Biochemist: This site on repressor protein C2 from Enterobacterales mixes greasy side chains with amides and charges. How does a binder cover the former while satisfying polar groups that would otherwise bond with water?

The target sequence is: MATLFTIENGNISYMTIDIHDRIRSKRKELMLTQNQVAKILGISRVSVTKWENGNSKPDGEHLHLLANVLNCSAEWLLYGEQSSNYDDSKLYHLPSVIMRRLPLLSWEQVSKWDGKTPIVEMDDIDTWMESMADTLPSGFMMLVKGDSMANPYGVPSIPDGSKILVDPEYSRIEDLNGKIVVIQLANSTEPTIKKLSIDGPNMYLLPLNPSFKIIEVNGDYVIKGRVTKIIQELL

The starting minibinder, 81 residues long, is: SDPERAARIARRIRRIALRARDLSERPRQRARQRLFAIIDNDVPGEGQSLEARTILASAVKAFLRIMREGEEADRRRRRRS

Modelled complex:
């Protein structure tokens, strides 16, 4: 069916821009070929051509993967300017059919990481863990060692051998008050997992296990991220 | 395996972006050319698992974000000069 460009009574000056136009325009802006997009998405080049010509629409997992490749939101692809009332960060919280594997990092790898730049240096990330929960774009997992967060008297408790999901992204340190964090003090060779407590000018690291001592933060530190989920396997 | 290969490719992509981030426009353009070469030559295309495709799409997104951050930083420096 041919689409006509019409101007009636001055109310419409230009053709309506649809999802196929947004896909084509964004791809060209990023200087990606249709074949490059297809290779990343694991589909045929013809499929991308059909999306851009309006002969089909991306659905389900293809829409979310395409939004990632084009560095935009799935909502913007679908609706364009009608998504202007949406914060792009909120689309990361929508349910997704895309399952992700997150890197399982050793304590040494986390120690080497500065807490801010994406981890791209490690050829030795050997283990990737499947995530069934809402996934953060830059999250990682760790295997907990030690008992300082093993709370015998209640919840939350993070016993030795638990896996944790860590979100490295935060805006301000004050937003982490009362949260469980992975943090490395300048005087330590390894990070630690503690509850962060900010009390006026003072900062403390609280273990959930009362047999361990509270640590006052007196020097430099690096926050590696906030613990968002705890996964325990019962043997 | 398929996700492990995708992860190695993704690490290369992210490394290229980070090394070029704080440089000028020409090094960042060369980084884009390296990305395109990796996609053209090293990404298998059809037959990849969902996990592999997700890993690669995320890495390309991160690359593009890092390039944009570098371009914005350059503009701020030029306006302050």

Structural biologist: It begins with its second and third helices, and the loop between them, against a mostly helical patch. Every structure and effect here is a computer prediction, with nothing measured at the bench. Each step is compared with the parent, the best design so far.

Biochemist: What comes of p.Leu18Arg, in the binder's first helix? The leucine has no consistent target partner.

Structural biologist: The ranking hardly moves. The binder shifts and the arginine grazes target Lys116, Thr117 and Pro118, probably too lightly to matter.

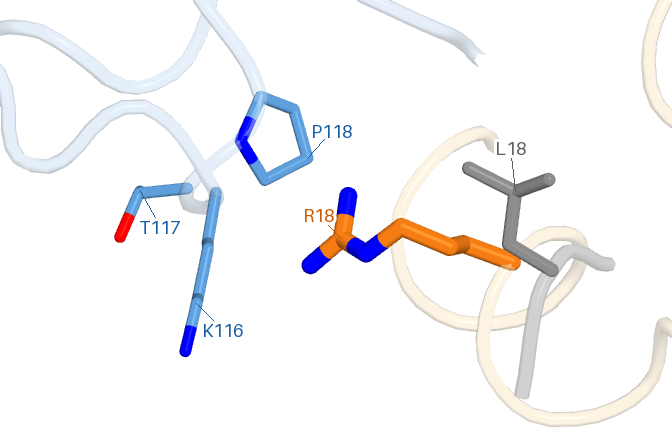
Binder substitution p.Leu18Arg is shown near target Lys116, Thr117 and Pro118, with the old side chain gray, the new one orange and target residues blue. In every panel, a dashed line is a polar contact in that particular model; the text counts only contacts that most of the models share.

Biochemist: And p.Arg15Tyr with p.Ser58Arg, in the first and third helices? Neither original residue steadily touches the target.

Structural biologist: No change in affinity is expected. The pose moves, but Tyr15 finds no lasting partner and Arg58 only brushes target Asn68 and Val120.

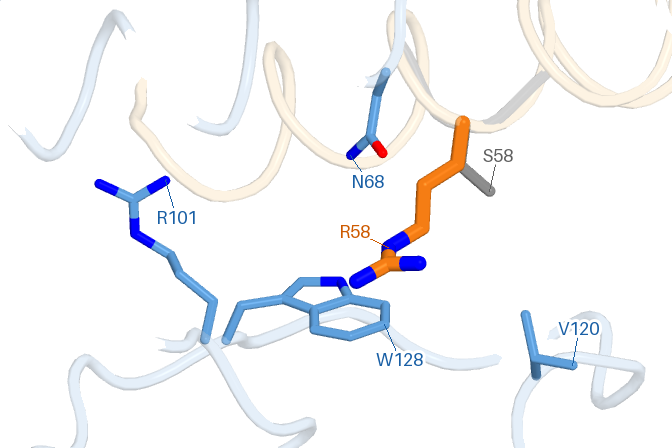
Binder p.Ser58Arg appears with target Asn68, Arg101, Val120 and Trp128.

Biochemist: What about a ring in place of that unengaged leucine, p.Leu18Phe?

Structural biologist: It ranks level with the parent. In a shifted pose, the ring rests on target Thr117, Pro118 and Glu169, while binder Arg11 reaches target Val120 and binder Arg14 reaches target Pro137 and Ser138. The contacts don't explain why this extra packing earns nothing.

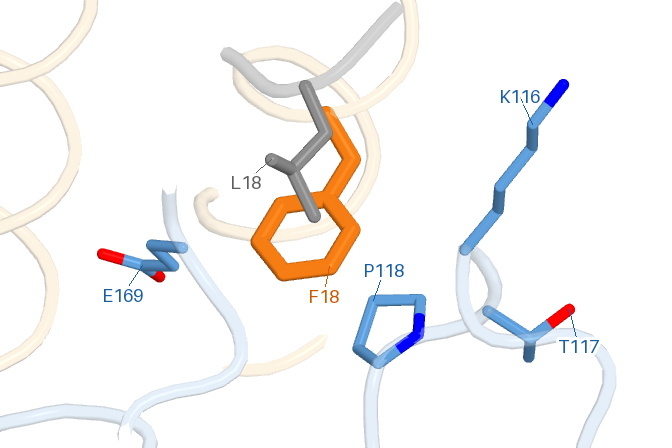
Binder p.Leu18Phe is drawn with target Lys116, Thr117, Pro118 and Glu169.

Biochemist: Next come p.Phe36Tyr and p.Val43Met. Phe36, in the second helix, lies against target Met31, Leu32 and Gln36. Val43, in the loop, touches target Lys39 and makes a backbone hydrogen bond with it.

Structural biologist: The pair is expected to reduce affinity. Tyr36 hydrogen-bonds to the backbone of target Leu30 but keeps only Leu32 of its old partners, and Met43 leaves target Lys39 for Ile40. As the binder moves, its Ile39 loses a backbone bond to target Lys39, and its Lys61 leaves target Asn71. Losing those backbone bonds may be the cost, though either substitution could be responsible.

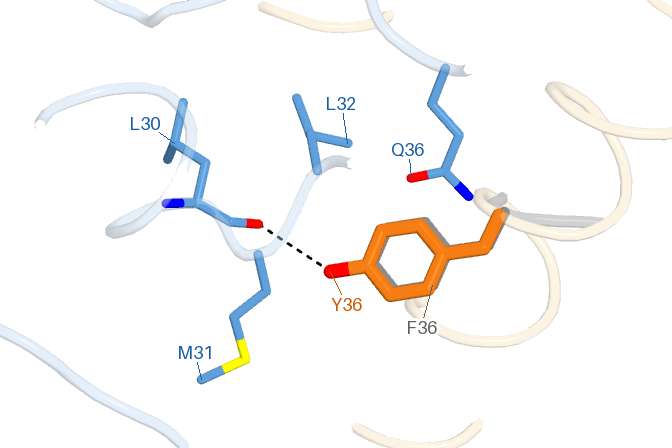
Binder p.Phe36Tyr is shown beside target Leu30, Met31, Leu32 and Gln36.

Biochemist: How about p.Arg11Glu with p.Leu50Ile? Arg11, in the first helix, touches target Asp123, and Leu50, in the third, touches target Glu61.

Structural biologist: They rank about even with the parent. The pose shifts and Glu11 has no regular partner, while Ile50 still meets target Glu61. That suggests the arginine's contact is dispensable and one aliphatic side chain can replace the other.

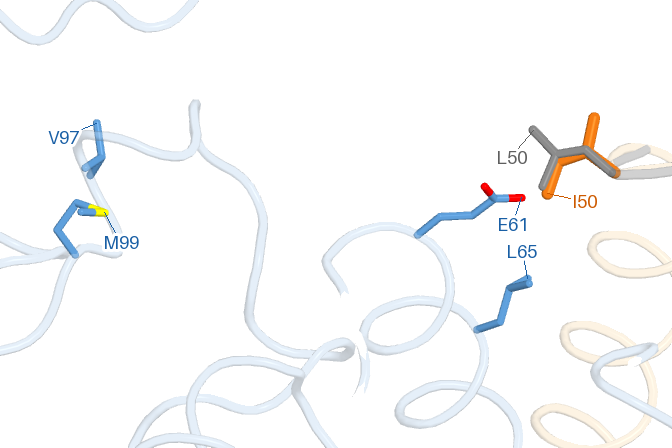
Binder p.Leu50Ile appears with target Glu61, Leu65, Val97 and Met99.

Biochemist: And p.Arg68Leu? This third-helix arginine has no stable contact in the parent.

Structural biologist: It is expected neither to help nor to hurt. With the binder repositioned, the leucine just skims target Asn71, presumably burying little surface.

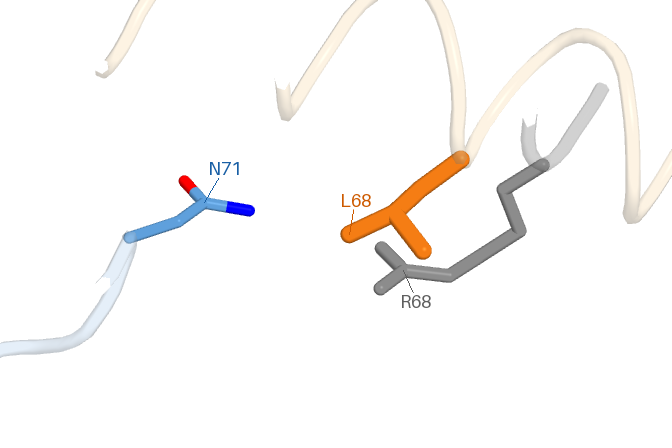
Binder p.Arg68Leu is drawn near target Asn71.

Biochemist: What if the arginine that touches target Asp123 becomes hydrophobic, through p.Arg11Ile?

Structural biologist: Predicted affinity stays about the same, so the starting design remains the parent. The pose changes and isoleucine settles on target Val120, apparently trading one peripheral contact for another.

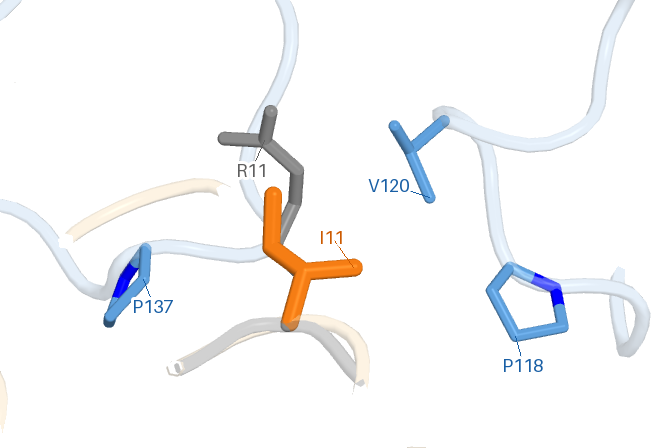
Binder p.Arg11Ile is shown with target Pro118, Val120 and Pro137.

Biochemist: Now take p.Asp40Glu with p.Ala57Gly. Asp40, in the second helix, rests against target Gln36, hydrogen-bonds to it and has a backbone bond with target Lys39. Ala57, in the third, lightly touches target Ile40, Leu65, Asn68 and Val69.

Structural biologist: That design ranks lower. Glu40 keeps both bonds and adds one to target Asn35, but no longer packs against Gln36, and Gly57 loses target Leu65. In the altered pose, binder Leu50 reaches that leucine and binder Ser58 bonds to target Asn68, yet binder Ile39 loses its backbone bond to target Lys39. The longer acid may displace the helix, or glycine may destabilize its own; this step can't separate them.

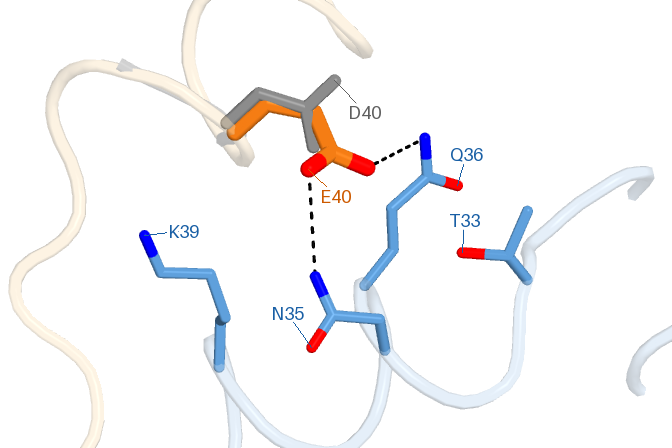
Binder p.Asp40Glu appears with target Thr33, Asn35, Gln36 and Lys39.

Biochemist: What of p.Arg14Gln with p.Lys61His? Arg14, in the first helix, grazes target Val120, and Lys61, in the third, lies on target Asn68 and Asn71.

Structural biologist: Together they are expected to enhance affinity, and both pass into the new parent. Gln14 meets target Pro137. His61 keeps both asparagine contacts, hydrogen-bonds to the backbone of target Asn68 and reaches Leu91. The binder resettles, bringing its Ser58, Val60 and Ala62 against target Pro95, Val69 and Leu94, respectively. A compact ring that both packs and hydrogen-bonds plausibly suits this mixed patch, but the credit belongs to the pair.

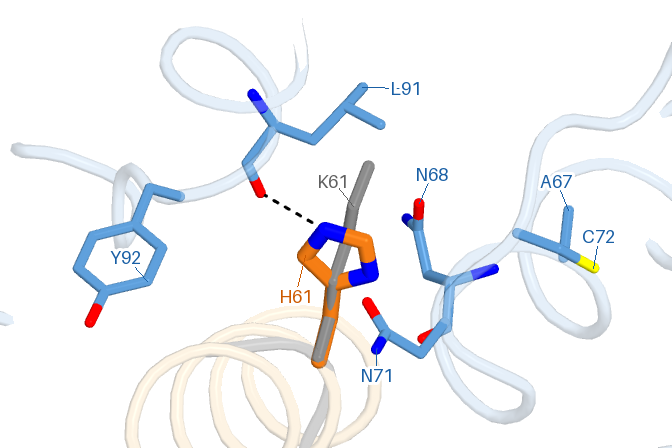
Binder p.Lys61His is shown among target Ala67, Asn68, Asn71, Cys72, Leu91 and Tyr92.

Biochemist: Binder Leu18 now brushes target Glu169. How does p.Leu18Arg fare in this parent?

Structural biologist: It makes no real difference to the ranking. The pose moves and the arginine only just reaches target Glu121, so this position still seems marginal.

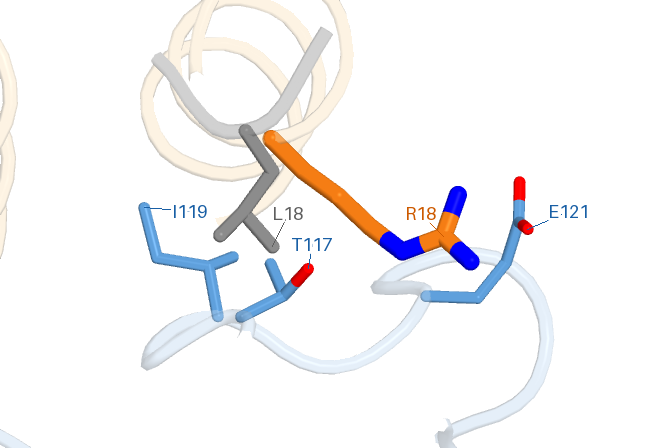
Binder p.Leu18Arg is drawn with target Thr117, Ile119 and Glu121.

Biochemist: And p.Gly45His, in the loop? The glycine makes glancing contact with target Lys39 and Gly42.

Structural biologist: A large reduction in affinity is expected. Histidine leans on target Lys39, but binder Ser58 and Ala62 lose target Pro95 and Leu94. The loop may need glycine's small size or its unusual backbone freedom.

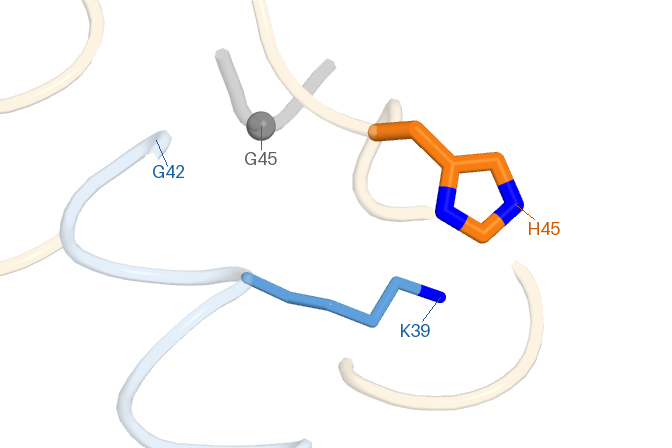
Binder p.Gly45His appears beside target Lys39 and Gly42.

Biochemist: Suppose the reversion p.Gln14Arg comes with p.Phe36Tyr. Gln14 touches target Pro137, and Phe36 covers target Met31, Leu32 and Gln36.

Structural biologist: The result ranks far lower. Arg14 moves to target Pro118, while Tyr36 bonds to the backbone of target Leu30 and keeps Met31 and Leu32, but not Gln36. The contacts with target Leu94 and Pro95 also go. Both tyrosine designs shift and make that bond, so the hydroxyl may pull the ring out of place, although neither isolates it.

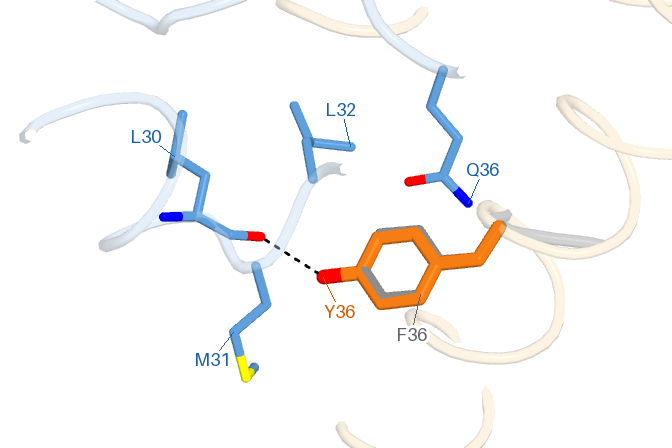
Binder p.Phe36Tyr is drawn with target Leu30, Met31, Leu32 and Gln36.

Biochemist: What about p.Glu4Asp with p.Phe36Leu? Glu4, in the first helix, has no steady partner, and Phe36 sits on the same patch as before.

Structural biologist: Expected affinity is essentially unchanged, and the parent stays. Asp4 forms a salt bridge with target Arg101, while Leu36 only skims target Met31, Leu32 and Gln36. Either leucine suffices or the bridge offsets its thinner packing.

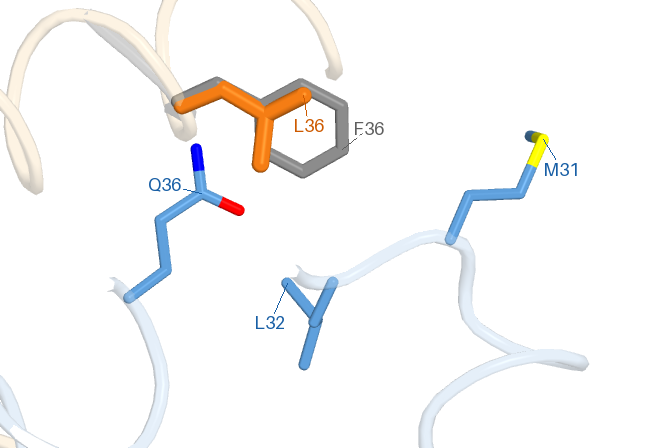
Binder p.Phe36Leu is shown with target Met31, Leu32 and Gln36.

Biochemist: Then there is p.Gln48Leu with p.His61Gln. Gln48, in the loop, bonds to the backbone of target Lys39. His61 bonds to that of target Asn68 and contacts Asn68, Asn71 and Leu91.

Structural biologist: This is expected to hurt badly. Both hydrogen bonds disappear: Leu48 merely brushes target Lys39, Ile40 and Gly42, and Gln61 retains only packing on the asparagines. Binder Arg15 gains target Val120, but binder Glu46 and Val60 lose target Ser44 and Val69. Leucine's side chain cannot hydrogen-bond and glutamine lacks a ring, so either loss could matter.

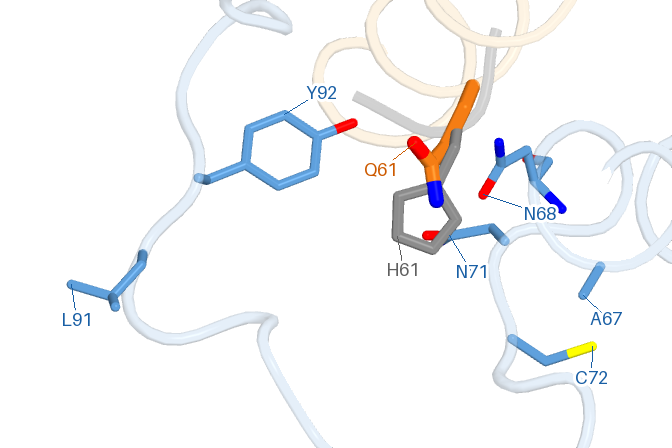
Binder p.His61Gln appears among target Ala67, Asn68, Asn71, Cys72, Leu91 and Tyr92.

Biochemist: And p.Leu64Phe, in the third helix? The leucine contacts target Leu30 and Asn71.

Structural biologist: It ranks higher and becomes the parent. Phenylalanine keeps both partners and adds target Leu32. Binder His61 gains a hydrogen bond to target Asn71, though binder Ala62 leaves target Leu94. The larger ring probably covers the two neighbouring leucines more fully.

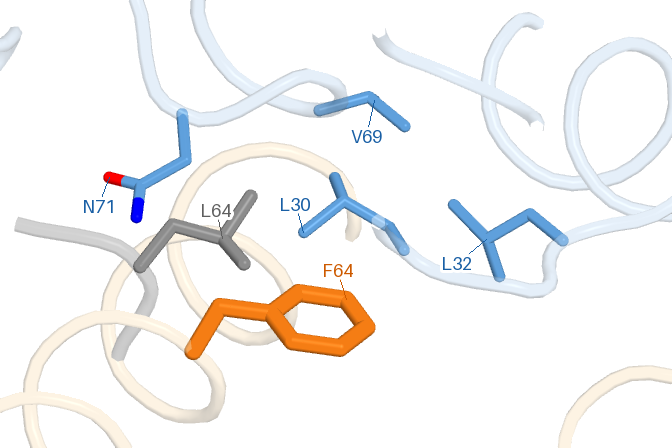
Binder p.Leu64Phe is drawn with target Leu30, Leu32, Val69 and Asn71.

Biochemist: What does p.Thr54Ala do? That third-helix threonine grazes target Leu65.

Structural biologist: The ranking holds steady, and the parent is kept. Alanine makes the same faint contact, suggesting that threonine's hydroxyl and branching add little.

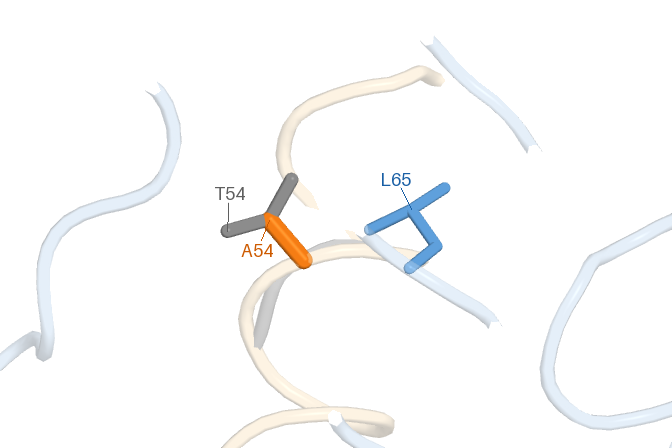
Binder p.Thr54Ala is shown beside target Leu65.

Biochemist: How about p.Gly45Tyr, at the loop glycine that brushes target Lys39 and Gly42?

Structural biologist: It is expected to reduce affinity. Tyrosine lies on target Lys39, while binder Glu46 loses target Ile43 and Ser44. As with histidine, a bulky replacement seems to cost more elsewhere than it gains locally.

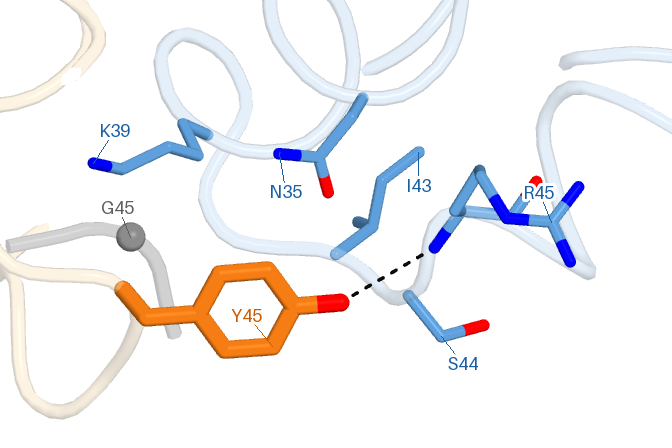
Binder p.Gly45Tyr appears with target Asn35, Lys39, Ile43, Ser44 and Arg45.

Biochemist: And p.Asp40Ala with p.His61Lys? Asp40 bonds with target Gln36 and Lys39. His61 bonds with and rests on target Asn68 and Asn71, and also touches Leu91.

Structural biologist: That combination ranks far lower. Ala40 keeps only the backbone bond with target Lys39. Lys61 touches the asparagines without bonding and misses target Leu91. Binder Arg68 also loses a salt bridge that the parent makes with target Asp88. Binder Arg11 gains a bond to the backbone of target Arg101, binder Ile39 packs against target Lys39, and binder Glu46 swaps packing on target Ser44 for a bond to its backbone. The lost side-chain bonds likely outweigh these, though neither substitution can be blamed alone.

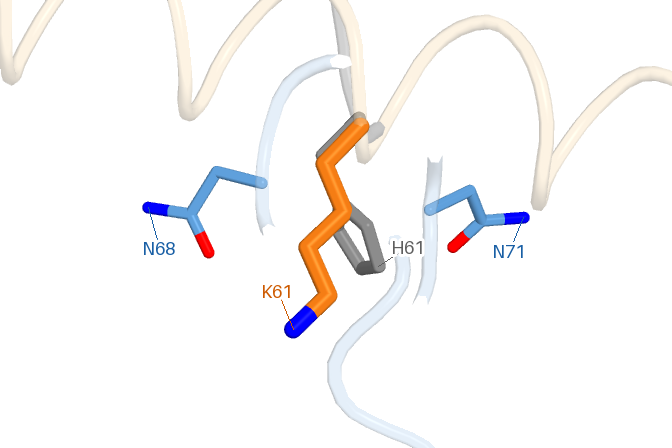
Binder p.His61Lys is drawn with target Asn68 and Asn71.

Biochemist: Which design ranks highest overall?

Structural biologist: The one carrying p.Arg14Gln, p.Lys61His and p.Leu64Phe. It ranks far higher than the start, and its interface is predicted with confidence.

Its sequence is: SDPERAARIARRIQRIALRARDLSERPRQRARQRLFAIIDNDVPGEGQSLEARTILASAVHAFFRIMREGEEADRRRRRRS

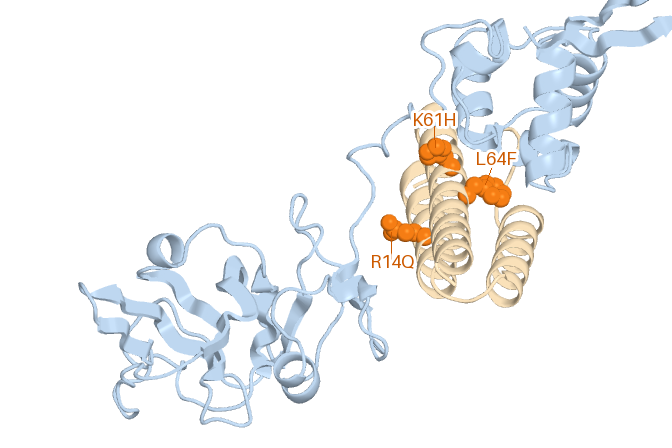
The whole final complex is shown with the target pale blue, the binder pale orange and the side chains that differ from the start as orange spheres.

Biochemist: So what does this target want from a binder?

Structural biologist: On the third helix, the predictions favor phenylalanine at 64, over target Leu30 and Leu32, and histidine at 61, bonding to target Asn68 and Asn71 while touching Leu91. The case for histidine comes only from paired substitutions. Alongside them, binder Val60 covers target Ile40 and Val69, and binder Arg53 bonds to the backbone of target Leu41, though neither is varied.

On the second helix, they favor a nonpolar side chain at 36 and a short acid at 40 facing target Gln36. Binder Ile39, Asp40, Val43 and Gln48 hold target Lys39 through hydrogen bonds involving backbone atoms, and the designs that break any of these rank lower. The predictions disfavor bulky replacements for binder Gly45 and, less certainly, tyrosine at 36, while new contacts from binder positions 11 and 18 bring no expected gain.